Designing a minibinder against a Methanobrevibacter DUF2283 protein

The target is a DUF2283 domain-containing protein from Methanobrevibacter, modelled with this sequence: MNQVKKFDLEYSYDSEVDSIHIRITDKYEYKESLELEDGIILDFSTEGIPVSLEILDISDLFSVDKECFENIENINISIDITNFRISLNLLIEVLIKNEIVNRPFSTIAKNDINIPEMNVICSC

The starting design is a helical minibinder of 68 residues: SEGAKKAYKILRKNRGALKNLSDEEVDELLELAPFEGLVKLLARMSDEERDSARALLERLAKKAHERR

Modelled complex:
């Protein structure tokens, strides 16, 4: 039986380096990081749970002004881990001029670090 | 600054292995940002990396002093 794990998220945005750090609100013990692709870094707990995501140069990635990340309405993340792959699906909704704008992003990396299979759904 | 962004990328990509940065990578960090700026960037990293970050800070401080 595949287990789907659900977590609540919090985030912070650093405009000086243009990075967003998104993390689960539960306590965890950090174990290791994996760069899924350039500037997209996923942290794992000792239990194999993906506990934080950091995206560097996010305003360039989504082609929006940095100010948009001070007004994030929703963040939705789905992470699917198999023996061979780690798939990340991210949706950020930002408020621009009183209008919600959706910014999706997806990437897949090899599971070279032997993270156990799981499906994680996170939101804030 | 662009130098600070590049330095942060190097530090973040090597989280968990900061003490294993090569001397060339440490030199690159000092080319990208002054020592005090690198201290601020390392402070943004989690408390779990504190020992590894401390070791890197000692290497950075030594090389920054030697470059004056």
């Amino acid at each position: 039986m595949n287990q789907v794990k659900k977590f609540d998220l919090e985030y912070s945005y650093d405009s000086e380096v243009d990075s967003i750090h998104i993390r689960i609100t539960d306590k965890y013990e950090y174990k290791e990081s994996l760069e899924l692709e350039d500037g997209i870094i996923l942290d794992f707990s000792t239990e194999g749970i993906p506990v934080s995501l950091e995206i560097l140069d996010i305003s360039d990635l989504f082609s929006v002004d940095k100010e948009c990340f001070e007004n994030i309405e929703n963040i939705n993340i789905s992470i699917d881990i198999t023996n061979f792959r780690i798939s990340l699906n991210l949706l950020i909704e930002v408020l621009i001029k009183n209008e919600i704008v959706n910014r999706p992003f997806s990437t897949i990396a090899k599971n070279d670090i032997n993270i156990p299979e799981m499906n994680v759904i996170c939101s804030c | 600054s662009e130098g600070a962004k590049k330095a942060y990328k190097i530090l973040r990509k090597n989280r968990g292995a900061l003490k294993n940065l090569s001397d060339e990578e440490v030199d690159e960090l000092l080319e990208l940002a002054p020592f005090e700026g690198l201290v601020k960037l390392l402070a943004r990293m989690s408390d779990e990396e504190r020992d590894s970050a401390r070791a890197l800070l000692e290497r950075l401080a030594k090389k920054a002093h030697e470059r004056r």

The site is a surface of strands and loops, rich in acids such as the target's Asp14, Asp38, Asp43, Glu54 and Asp57. Among them, Val17, Tyr30, Ile41 and Leu56 offer nonpolar surface. The binder meets it with Lys5, Tyr8, Lys9, Arg12 and Lys13 in helix 1, Arg15 in the following loop, Arg44 in helix 3 and Glu48 in helix 4.

All structures and binding effects here are computed, not measured. Each design is made from and compared with the best so far, called the reference.

Would tyrosine 8 to tryptophan, together with glycine 16 to proline, bind better or worse than the starting design? Worse, by the prediction, so neither mutation is kept. Binder Tyr8 lies against target Val17, Glu54 and Leu56 and hydrogen bonds to Glu54, while Gly16 only grazes target Tyr30. The mutant cannot be placed reliably on the target. Tryptophan lacks the hydroxyl and proline restricts the backbone, so either could be responsible.

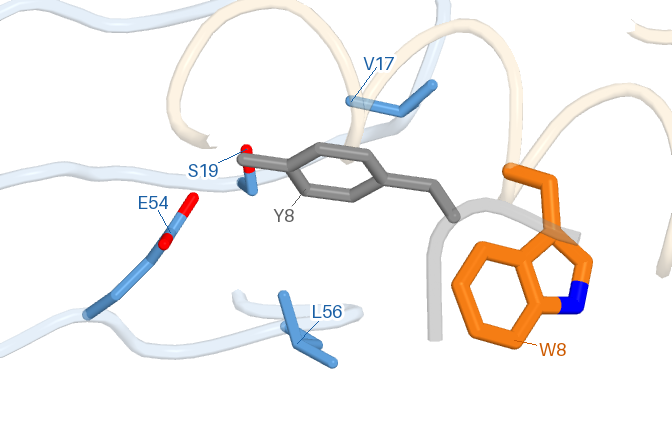
Tyrosine 8 to tryptophan, overlaid on the reference pose, with the old side chain gray, the new one orange and target Val17, Ser19, Glu54 and Leu56 blue. In every panel, a dashed line is a polar contact in that particular model; the text goes by what most predictions agree on, which may be fewer bonds.

What happens to binding if we mutate leucine 41 to phenylalanine? Predicted binding stays put, and the reference stands. From helix 3, the leucine just brushes target Val17, whereas the larger ring rests against it. That added nonpolar contact seems too little to matter.

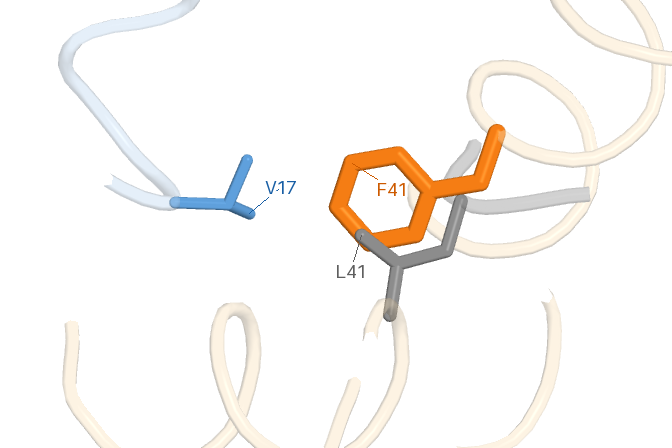
Leucine 41 to phenylalanine, beside target Val17.

If we change lysine 9 to arginine, does binding go down? No, it is predicted to go up, and this design becomes the reference. Arginine keeps the lysine's contact with target Leu56 and its salt bridge to Asp57, and adds a bridge to Asp38. Its broad guanidinium group probably lets it engage both of these loop acids at once.

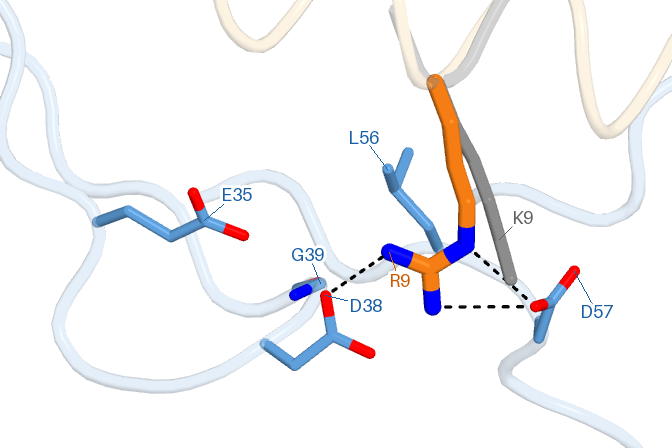
Lysine 9 to arginine, with target Asp38, Leu56 and Asp57.

Would you expect glycine 37 to lysine to loosen the binder's hold? No, the modelled hold is about the same, and glycine stays. This helix 3 position goes from having no lasting contact to forming a salt bridge with target Glu16. The new pair may gain little over leaving both charges in water.

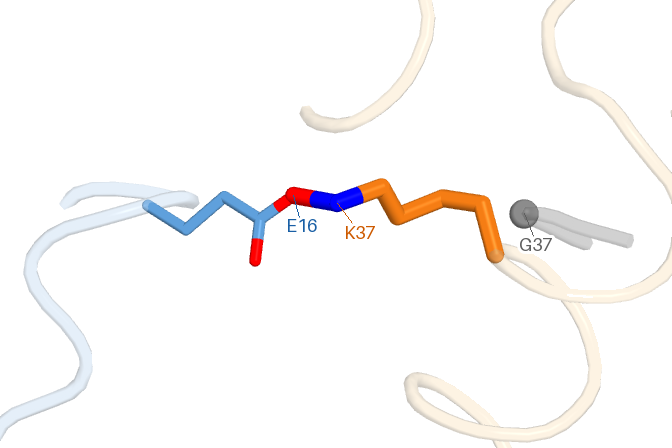
Glycine 37 to lysine, next to target Glu16.

Would a design with arginine 12 to alanine and glutamate 49 to phenylalanine improve on the reference? Yes, it is a predicted improvement, and both mutations carry forward. Binder Arg12 lies against target Ile41 and bridges to Asp43 and Glu54; alanine gives these up and touches Leu56. In helix 4, Phe49 meets target Tyr30, where the glutamate has no steady partner.

Other binder residues adjust. Arg15 leaves target Tyr30 and takes over the contacts with Ile41 and Glu54, Tyr8 gains contact with target Ser19, and Arg44 loses its bonds to target Ser19 and Glu54. The benefit could come from the aromatic contact, the room made for Arg15, or both.

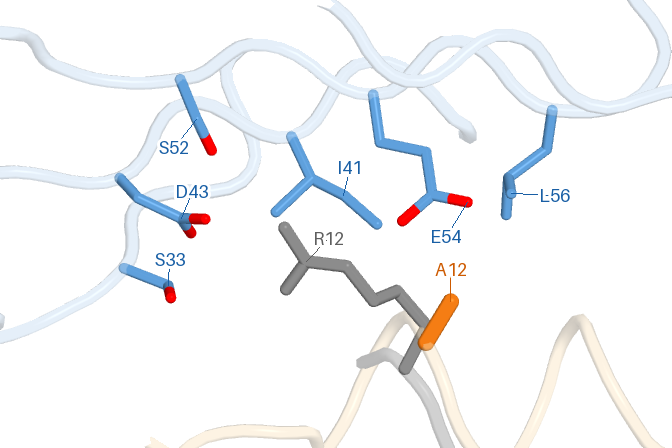
Arginine 12 to alanine, with target Ile41, Asp43, Glu54 and Leu56.

In which direction does lysine 13 to arginine shift affinity? Neither; predicted affinity is about unchanged, so lysine stays. Both side chains bridge to target Glu35 and Asp38. Arginine loses the contact with target Leu56, while binder Arg15 settles against target Glu54. Unlike at position 9, arginine finds no additional acid here.

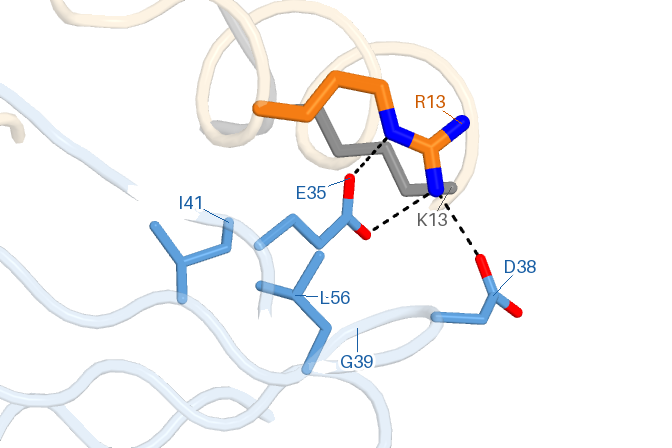
Lysine 13 to arginine, with target Glu35, Asp38 and Leu56.

Would lysine 13 to arginine combined with arginine 54 to lysine bind better or worse than the reference? Neither; computed binding is about the same, and the pair is set aside. Position 13 again keeps its salt bridges. The binder's residue 54, in helix 4, stays positive and makes no lasting target contact in either form.

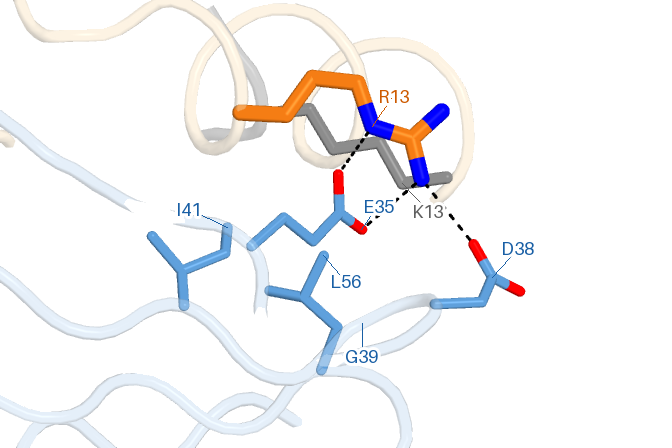
Lysine 13 to arginine in the double mutant, near target Glu35, Asp38 and Leu56.

Suppose we mutate alanine 12 to tyrosine: what happens to binding? Predicted binding decreases sharply, and alanine stays. Its methyl group sits against target Leu56, whereas the tyrosine design has no dependable bound arrangement. Size alone is an incomplete explanation, since the starting design accommodates arginine here. A rigid ring probably cannot fit where a flexible, positive chain can bend toward the target's acids.

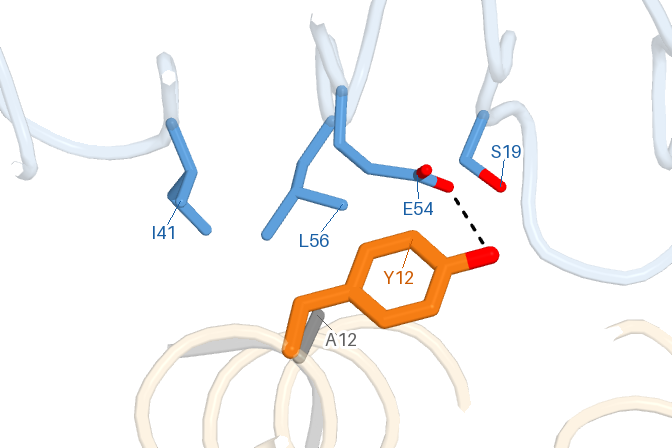
Alanine 12 to tyrosine, with target Ser19, Ile41, Glu54 and Leu56.

So if we change glutamate 48 to isoleucine, does binding go down? No, it holds steady in the prediction, and the reference is unchanged. Binder Glu48 hydrogen bonds to target Tyr28 and touches Tyr30, but lies near the like charge of Asp43. Isoleucine rests on both tyrosines, and binder Arg15 gains packing against target Glu54. Added packing and relief from repulsion may roughly offset the lost hydrogen bond.

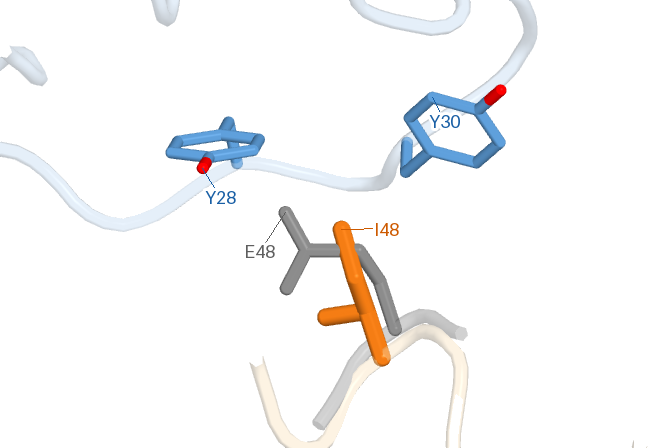
Glutamate 48 to isoleucine, beside target Tyr28 and Tyr30.

Would you expect tyrosine 8 to aspartate, with arginine 15 to asparagine, to loosen the hold? Yes, the modelled hold loosens greatly, and both are discarded. In the reference, Tyr8 spans target Val17, Ser19, Glu54 and Leu56, while Arg15 touches target Ile41 and bridges to Asp43 and Glu54. No trustworthy complex emerges for the mutant. It plausibly suffers from losing a ring and a positive charge while bringing an acid to an acidic surface, though the effects cannot be separated.

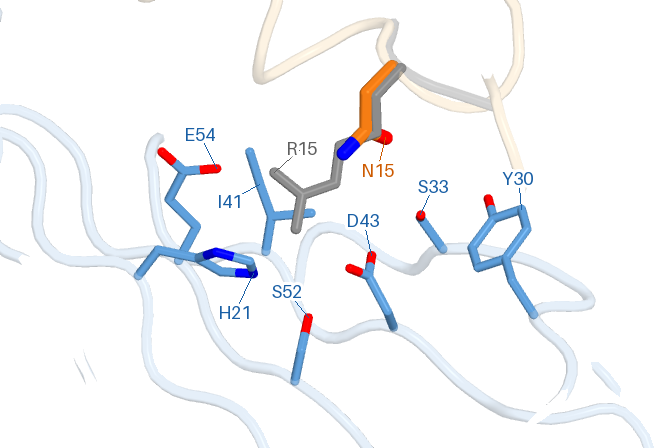
Arginine 15 to asparagine, overlaid on the reference pose, with target Ile41, Asp43 and Glu54.

Would adopting glycine 16 to phenylalanine improve our binder? No, it is a predicted setback, and glycine remains. Where glycine only skims target Tyr30, the ring lies against both Tyr30 and Glu32, so the contacts do not explain the loss. The binder's loop may need glycine's backbone freedom, which would also fit the earlier design containing proline.

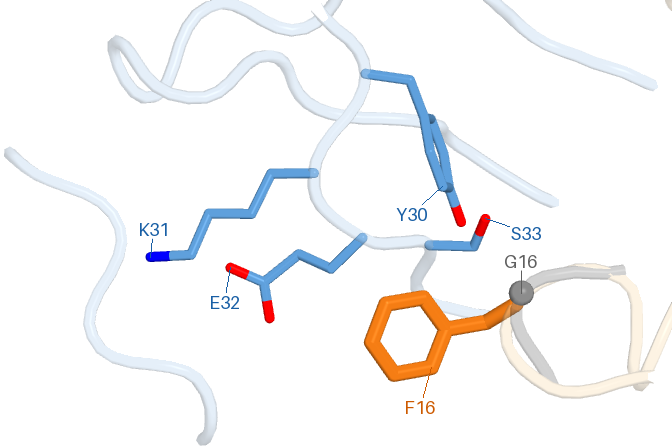
Glycine 16 to phenylalanine, with target Tyr30 and Glu32.

Which way does affinity move with lysine 5 to isoleucine and phenylalanine 49 to tyrosine? Downward, by the prediction, so neither is kept. Binder Ile5 still touches target Val17 but loses the lysine's salt bridge to Asp57. Binder Tyr49 stays against target Tyr30 and adds a hydrogen bond to Asp43. The lost bridge is a plausible cause, but the new hydroxyl could also carry a cost.

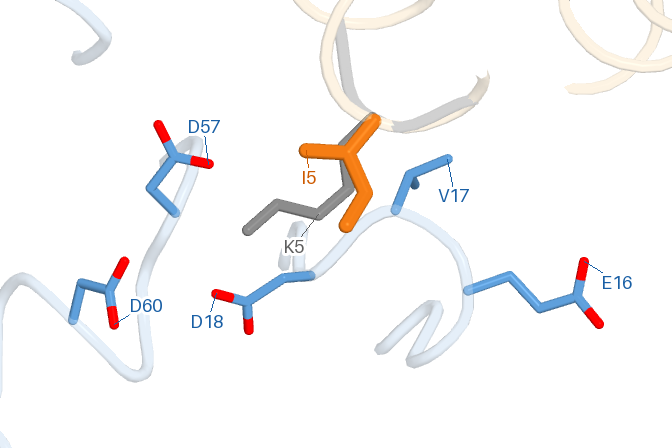
Lysine 5 to isoleucine, with target Val17 and Asp57.

Would leucine 29 to lysine bind better or worse than the reference? It is predicted to bind far worse, and leucine stays. This helix 2 residue has no steady target contact, yet the mutant cannot be placed with any certainty. Leucine may support the binder's hydrophobic core, where a charge could disturb the fold.

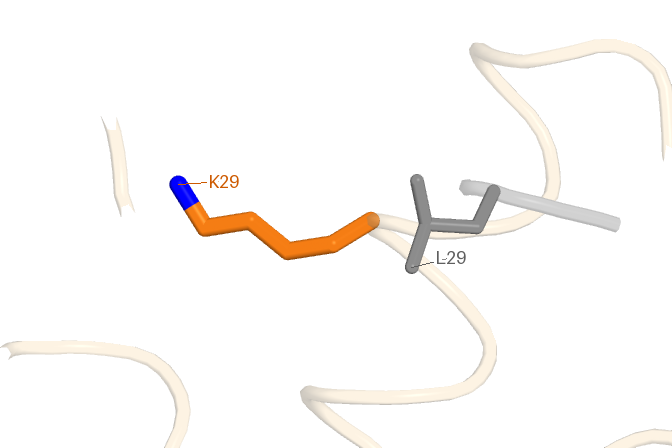
Leucine 29 to lysine, overlaid on the reference pose, with no target residue near enough to draw.

What happens to binding with alanine 12 to glutamate and arginine 15 to tyrosine? Computed binding falls steeply, and the reference stands. Binder Ala12 touches target Leu56 and binder Arg15 pairs with target Asp43 and Glu54, but their replacements' contacts are unknown because the mutant has no reliable placement. Adding a negative charge near these acids while removing a positive one probably causes repulsion, and crowding may contribute.

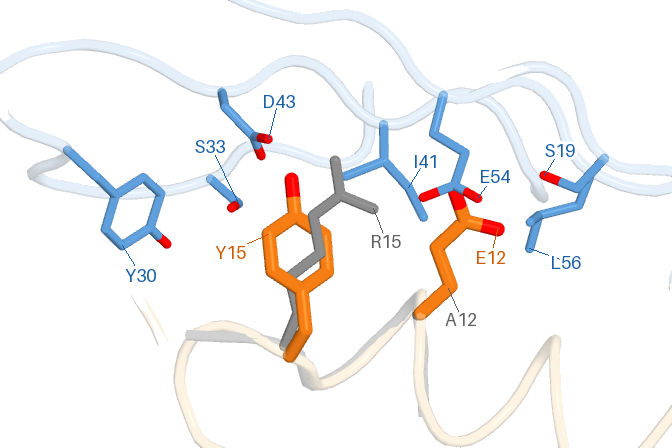
Alanine 12 to glutamate and arginine 15 to tyrosine, overlaid on the reference pose, with target Ile41, Asp43, Glu54 and Leu56.

If we mutate lysine 40 to arginine, does binding go down? No, predicted binding goes up, and this design becomes the reference. The lysine, in helix 3, has no lasting partner, whereas arginine bridges to target Asp14 and Glu16. Binder Arg44 gives up its own bridge to Glu16, binder Ala4 comes against that acid, and Arg15 gains packing against target Asp43 and Glu54. As at position 9, the gain may come from one arginine joining neighbouring acids.

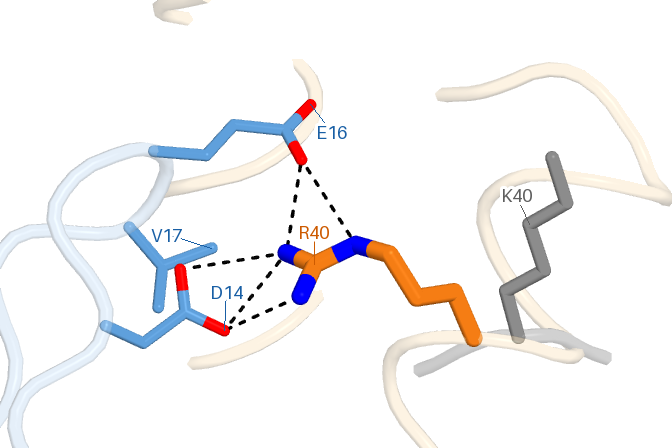
Lysine 40 to arginine, with target Asp14, Glu16 and Val17.

Would you expect lysine 13 to arginine to loosen the hold of this new reference? No, the predicted hold is essentially unchanged, and lysine is retained. Either residue lies against target Glu35 and bridges to Glu35 and Asp38, which suggests that lysine already supplies what this spot needs.

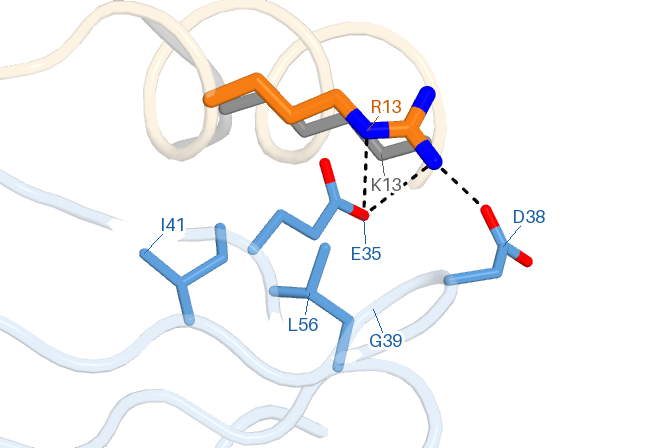
Lysine 13 to arginine in the Arg40 design, with target Glu35 and Asp38.

The best design overall carries lysine 9 to arginine, arginine 12 to alanine, lysine 40 to arginine and glutamate 49 to phenylalanine. It is predicted to bind far better than the start, with a confidently modelled interface. Its sequence is: SEGAKKAYRILAKNRGALKNLSDEEVDELLELAPFEGLVRLLARMSDEFRDSARALLERLAKKAHERR

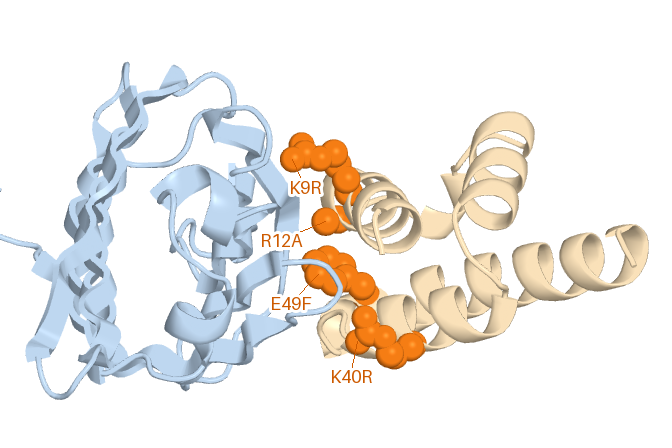
The whole final complex, with the target pale blue, the binder pale orange and side chains that differ from the start as orange spheres.

Against this target, the predictions favor positive side chains placed between acids. Binder Arg9 joins target Asp38 and Asp57, Arg15 joins target Asp43 and Glu54, and Arg40 joins target Asp14 and Glu16. The binder's Lys5 and Arg44 add further salt bridges, and position 13 accepts lysine or arginine. For packing, the favored design has Tyr8 across target Val17 and Leu56, and combines a small Ala12 with an aromatic Phe49 on target Tyr30, a pair introduced only together.

The predictions disfavor tyrosine at binder position 12, replacing Gly16 with a bulky residue and putting lysine in place of Leu29. With less certainty, since the mutations come in pairs, they also disfavor acids at positions 8 and 12 and loss of the positive charge at 5 or 15. Extra contact alone brings no predicted gain at positions 16, 37 or 41.